Substitutions in a minibinder against a Bacillus transglutaminase-like protein

The target was a transglutaminase-like superfamily protein from Bacillus.

Target sequence: MLKVRVQVFLLLFYIDYLLDKKGLKETCEWIKTKKRKVTQDSVKPEELYKICEIIQTACNKHFLKDKALCLHQSLVGYYILSKNGYNVNMCVGASKVNFTAHAWIEFQERVINDTPDVKEAHNVLFSI

Starting minibinder, 63 residues: NPKYFSEEDAKELMEKSKDPEAARDFLIDKKEELGVDPEEFIDEAQSVMEGYLKEEEELAEQQ

Computed backbone of the complex, before any changes:
Amino acid sequence: MLKVRVQVFLLLFYIDYLLDKKGLKETCEWIKTKKRKVTQDSVKPEELYKICEIIQTACNKHFLKDKALCLHQSLVGYYILSKNGYNVNMCVGASKVNFTAHAWIEFQERVINDTPDVKEAHNVLFSI
Amino acid sequence: NPKYFSEEDAKELMEKSKDPEAARDFLIDKKEELGVDPEEFIDEAQSVMEGYLKEEEELAEQQ
């Protein structure tokens, strides 16, 4: 509970720094190096939904809240979940309607940090 | 006894957080001074911050 909130608080500053100074490609390369062996592949989806809800809440209350949108939130979520042995992917896609970019996290082909509709509403540009 | 991040650093980070760019710069500058791996730095800072914030909550409840 407190652990995840503090982790999000610190990570938002560092990930914002990486995005600002190094760009998305290098930030993704760094985050991928934090992936651990998958040890949590039979966990209930409810556990991951709650973690993602805590992350979203912490981002919305953060002093960087105006910048901590879907990309920051998904990168932070990917870092935390991957480091804890969950086999997740982060997707970045463009809306099929208006081409706006969006980012989200999937677990077992399910969107866990956004509505299920985002998967059908976007063309995936890349995933990690 | 933490190597990279102190309770005084936690206090300063929270005070600077009212200006988020200053807080970000403080945190990054501290990591760069020490030349430490970002993950190790973040993990230690997290432990110190958890202790600091828990102490602040306890003091507030006593008042």

All structures and binding effects here were computed, not measured, and may be mistaken.

R24N+M49W ranked far lower than the starting design, which served as the first reference. Binder R24, in helix 2, had rested against target F13, D16 and Y17 and formed salt bridges with D16 and D20. Binder M49, in helix 3, had covered target V6, F9 and L10. The variant could not be placed reliably on the target, and the effect of shortening one side chain could not be separated from that of enlarging the other.

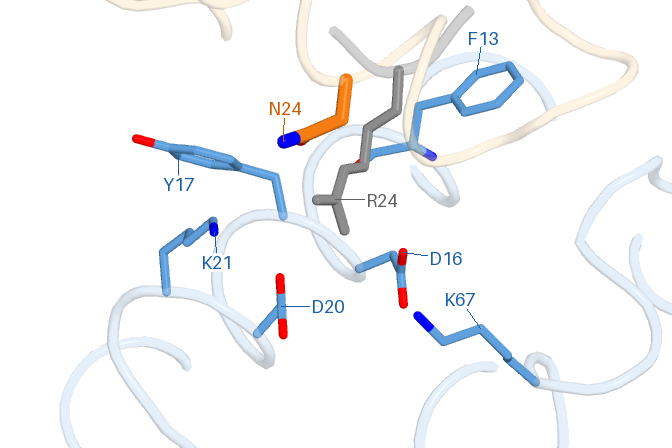
R24N is overlaid on the reference pose, with the old side chain gray, the new one orange, and target residues including F13, D16, Y17 and D20 blue. The close-ups each come from a single predicted structure, whose polar contacts are dashed; the description keeps to bonds found in a majority of the models.

R24A alone was also predicted to bind far worse. No dependable binding arrangement emerged, but alanine has neither the length to cover target F13 and Y17 nor a polar tip for the aspartates, which suggested that the interface relied on some of those contacts.

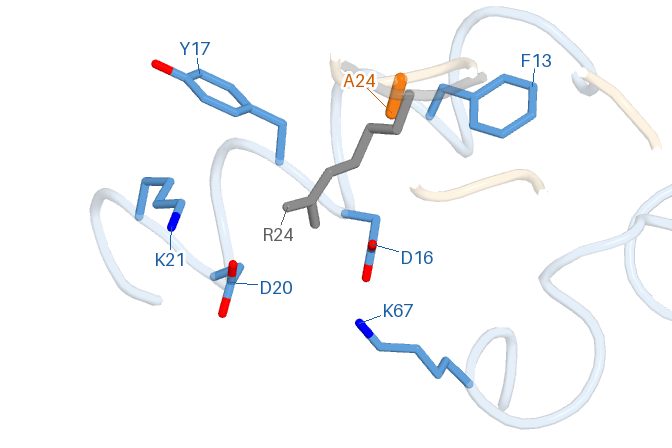
R24A is overlaid on the reference pose near target F13, D16, Y17 and D20.

With R24H, predicted affinity was again far lower, and the binder's placement was uncertain. Histidine can form hydrogen bonds, but its shorter, stiffer side chain may have been unable to lie along target F13 while reaching D16.

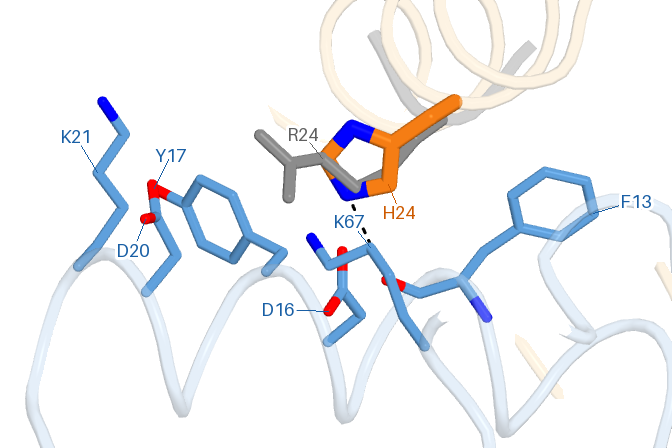
R24H is shown with target F13, D16, Y17 and D20.

I42E, in helix 3, was expected to hurt binding. The isoleucine had packed against target L11 and Y14, whereas the glutamate made a hydrogen bond to target Y79 and a salt bridge with K83. Among other shifts, binder D43 lost its own bridge to K83 and binder P38 left target Y14. The new polar contacts apparently did not repay the lost hydrophobic packing.

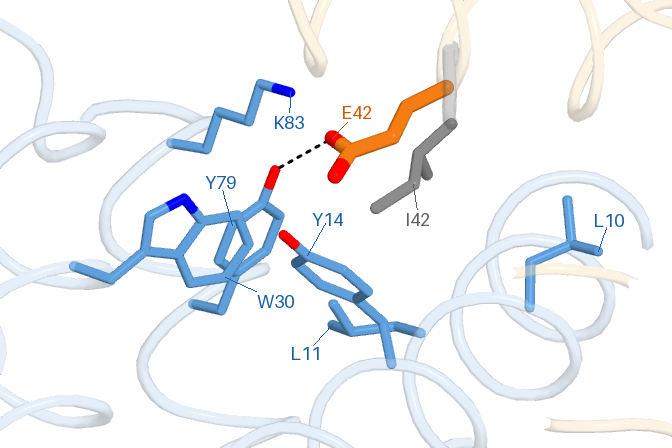
I42E is shown among target L11, Y14, Y79 and K83.

P20W+E32N, both in helix 2, ranked higher and became the reference. Binder W20 kept the proline's contacts with target F63 and L64 and extended to K67. Binder E32 had made no steady contact, and N32 only grazed target Y17. The broad tryptophan ring was a plausible source of the gain, but neither substitution was tested alone, so the credit stayed with the pair.

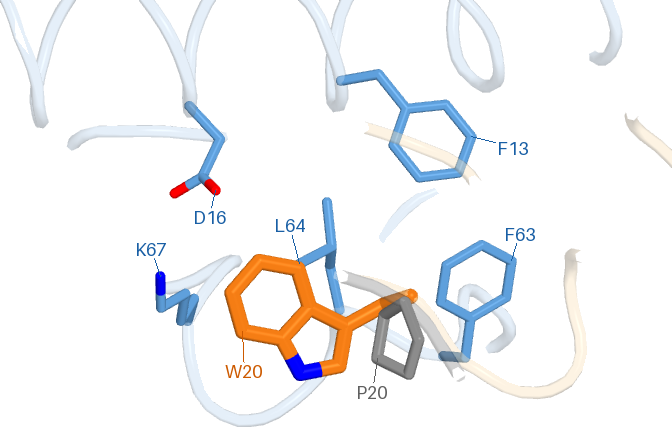
P20W is shown beside target F63, L64 and K67.

A23I, in helix 2, was predicted to bind far worse than this new reference. The alanine's methyl group had sat against target F13, and the variant gave no trustworthy complex. There was probably too little room for a larger side chain where the helix approached that ring.

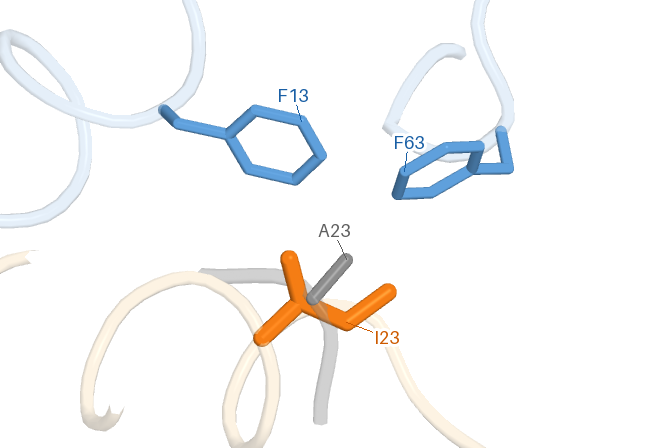
A23I is overlaid on the reference pose beside target F13 and F63.

R24L ranked far lower. Its position on the target was unresolved, so no new contacts could be read. Leucine could in principle replace some of the arginine's packing against target F13 and Y17, but it offered nothing polar to D16 or D20. Hydrophobic surface alone seemed insufficient here.

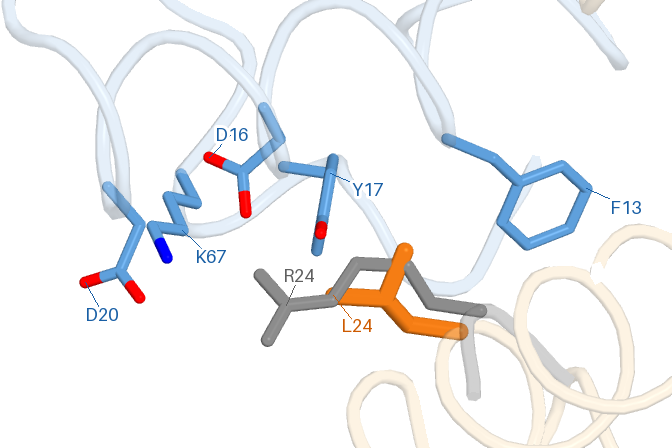
R24L is shown with target F13, D16, Y17 and D20.

Predicted affinity was much lower for L13F, in helix 1. The leucine had touched target F9, and the phenylalanine reached L10 and F13 as well. However, binder S17 came away from target F63, binder L27 from target F13, and binder M49 from target F9. The larger ring appeared to gain its contacts at the expense of the surrounding fit.

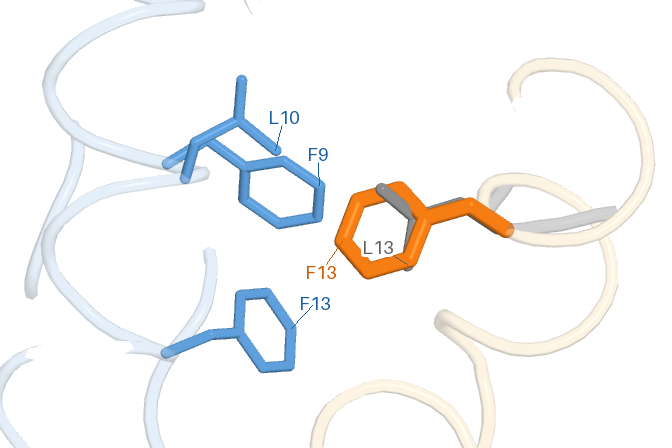
L13F is shown against target F9, L10 and F13.

M14Y, at the next position in helix 1, was predicted to bind worse. Methionine had leaned on target F9, while the tyrosine found no lasting partner on the target. A flexible chain may have fitted around F9 in a way that a rigid ring could not.

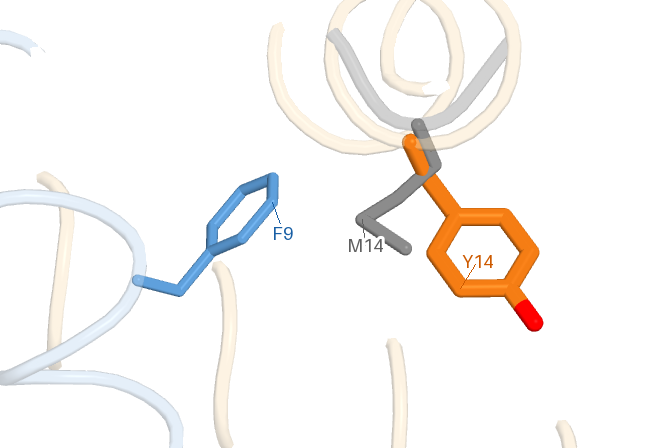
M14Y is shown next to target F9.

P38V left the ranking essentially unchanged and was not kept. At this helix 3 position, valine met target Y14 and W30 just as proline had, so either small nonpolar residue seemed adequate. Binder S17, K31 and E39 lost their packing against target F63, Y14 and K34, respectively, with no evident net cost.

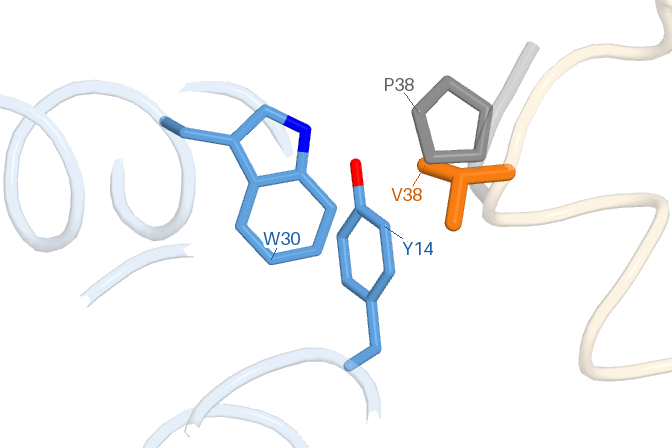
P38V is shown with target Y14 and W30.

K31L, in helix 2, was expected to help and joined P20W+E32N in the reference. Both the lysine and the leucine lay against target Y14, and binder S17 lost its contact with target F63, so the contacts alone did not explain the gain. Leucine may have suited the aromatic ring better because it covered it without bringing a charge to the interface.

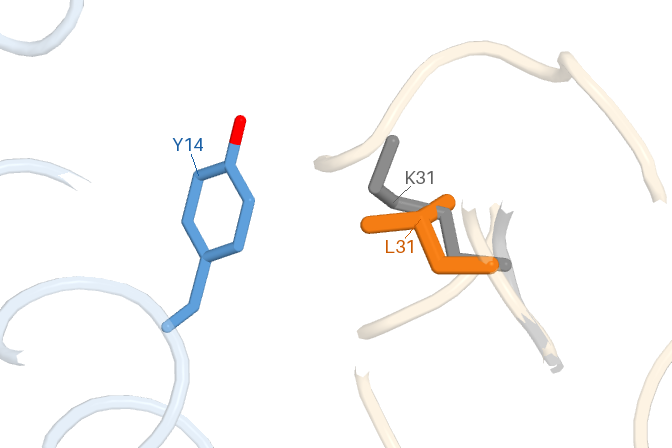
K31L is shown beside target Y14.

L13Q was predicted to bind far worse than the updated reference. Binder L13 had packed against target F9, and with glutamine there the complex could not be modelled with confidence. An amide was presumably a poor partner for that hydrophobic surface. Together with L13F, this suggested that both size and nonpolar character mattered at this position.

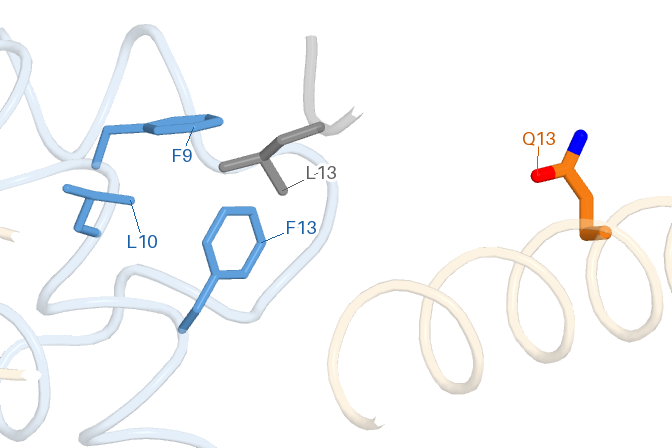
L13Q is overlaid on the reference pose near target F9, L10 and F13.

R24Y+I28H, both in helix 2, ranked much lower. Binder Y24 touched target F13 and hydrogen-bonded to D16, but lacked the arginine's salt bridges and its contact with Y17. Binder I28 had covered target Y14 and Y17, whereas H28 sat against F13. The whole binder shifted, with its L13, M14 and S17 leaving target F9 and its W20 and A23 moving onto that ring. Either substitution could have caused the slip, and a hydrogen bond to D16 was evidently not enough to offset it.

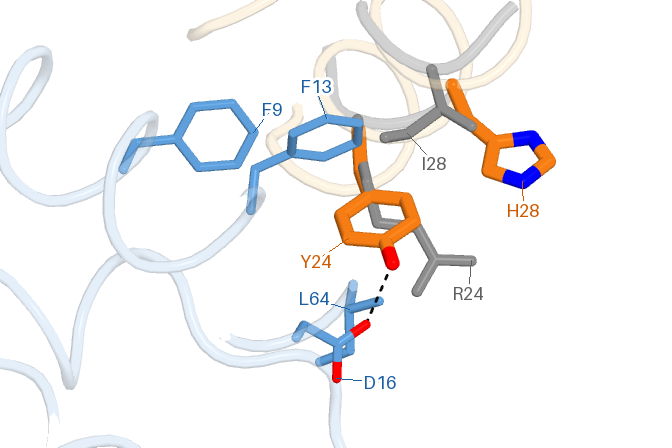
R24Y+I28H is shown with target F9, F13, D16 and L64, with the reference binder overlaid on the new pose.

A23Y was expected to hurt binding greatly. Where alanine had touched only target F13, tyrosine also packed against F9 and hydrogen-bonded to its backbone. Meanwhile, binder R24 lost its packing against target D16 and Y17 and its salt bridge with D20, and binder I28 and L31 came into contact with target F13. As with A23I, the likely problem was bulk, which here seemed to change how helix 2 was seated.

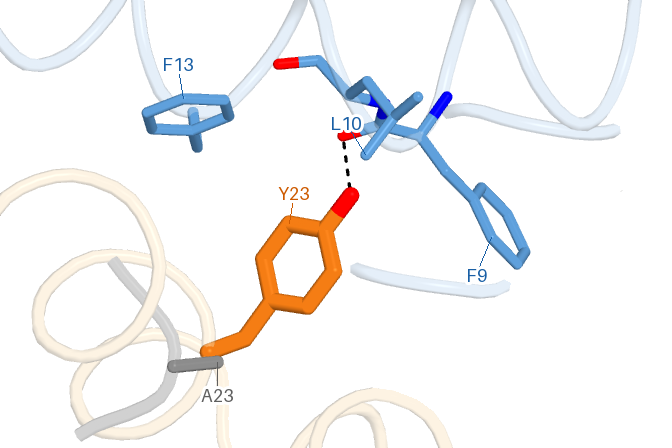
A23Y is shown among target F9, L10 and F13.

For S17K+R24V, predicted affinity was far lower. In helix 1, binder S17 had by now settled against target F9, and K17 kept that contact. Binder V24 retained target F13 but not the arginine's contacts with D16, Y17 and D20. Binder W20 picked up target D16, while binder L27 lost target L10. A short nonpolar residue at position 24 fitted the pattern of R24A and R24L, although a cost from S17K could not be excluded.

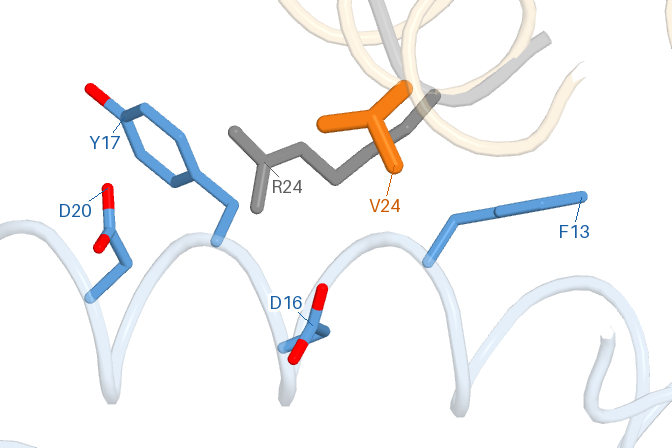
R24V is shown with target F13, D16, Y17 and D20.

R24Q was predicted to bind better and was carried forward. Glutamine gave up the salt bridges and the contact with target Y17, but it stayed against F13 and hydrogen-bonded to both the F13 backbone and D16. It also removed a positive charge that had been close to target K67, and binder W20 gained packing against D16. Charge was therefore dispensable at this position. The likelier requirement was a long, flexible side chain with a polar tip, which arginine and glutamine share. On that reading, asparagine was too short, histidine and tyrosine were too rigid, and alanine, valine and leucine lacked the polar group.

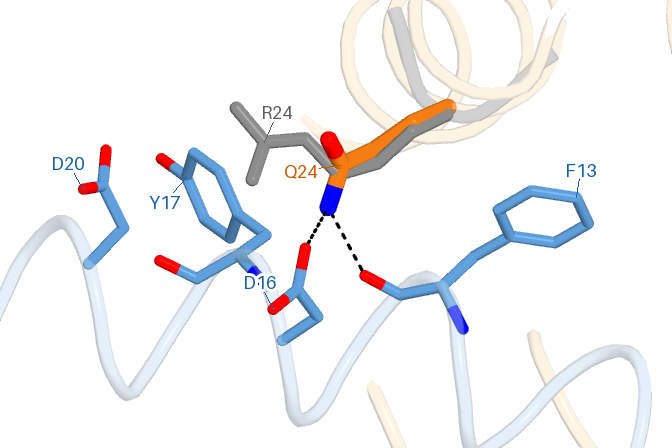
R24Q is shown with target F13, D16, Y17 and D20.

E39I+Q46Y, both in helix 3, ranked far lower than the reference containing Q24. Binder I39 packed against target W30, K34 and Y79, but lost the glutamate's salt bridge with K83. Binder Y46 lay against target K3, V6 and Q7 without the glutamine's hydrogen bond to the K3 backbone. Gains elsewhere included a salt bridge from binder D43 to target R36. Trading polar interactions for packing may have caused the drop, but the share of each substitution was unknown, and neither was kept.

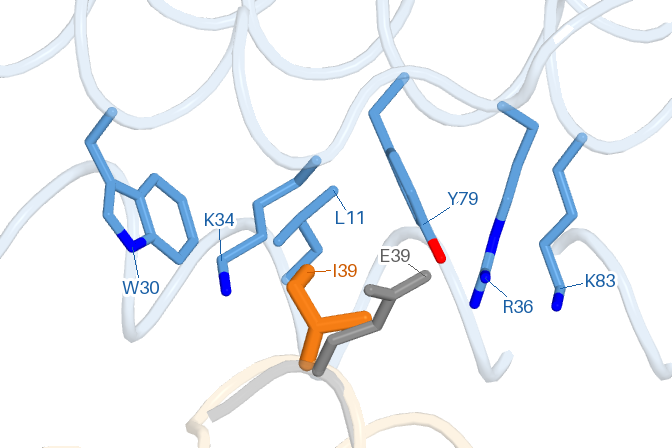
E39I is shown among target W30, K34, Y79 and K83.

The best design overall was P20W+R24Q+K31L+E32N, which ranked far higher than the start and had a confidently modelled interface.

Final sequence: NPKYFSEEDAKELMEKSKDWEAAQDFLIDKLNELGVDPEEFIDEAQSVMEGYLKEEEELAEQQ

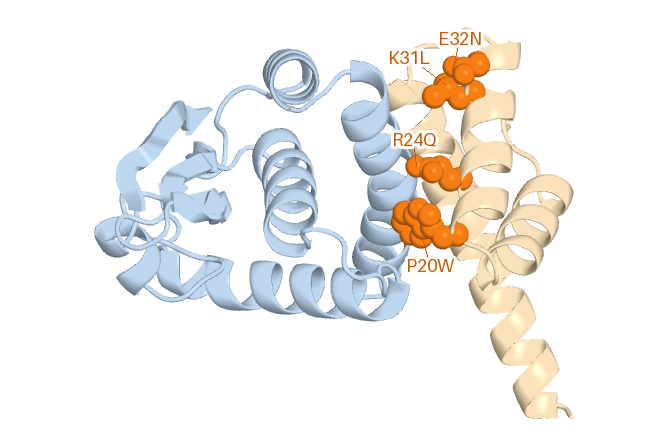
The final complex is shown with the target pale blue, the binder pale orange, and the side chains that differ from the start as orange spheres.

Taken together, the predictions favored a close nonpolar fit along the target helix bearing F9, L10, L11, F13, Y14 and Y17. Binder L13 and M14 covered F9, a small A23 and an aliphatic L27 met F13, and binder I28, L31 and I42 gathered around Y14, with proline or valine acceptable at position 38. Binder position 24 did best with glutamine, long and flexible enough to pack against target F13 while hydrogen-bonding to its backbone and to D16. Binder W20, favored together with N32, ended up against target L12, F13, D16, H62 and F63. In helix 3, the favored design kept acidic E39 and D43 paired with target K83, and Q46 bonded to the backbone of target K3.

The predictions disfavored extra bulk at binder position 23, the aromatic replacements tried at 13 and 14, a polar residue at 13, a negative charge at 42, and short, ring-bearing or purely nonpolar side chains at 24. They also went against replacing E39 and Q46 together with more hydrophobic residues. A larger side chain that touched more of the target was not favored when it displaced the contacts around it.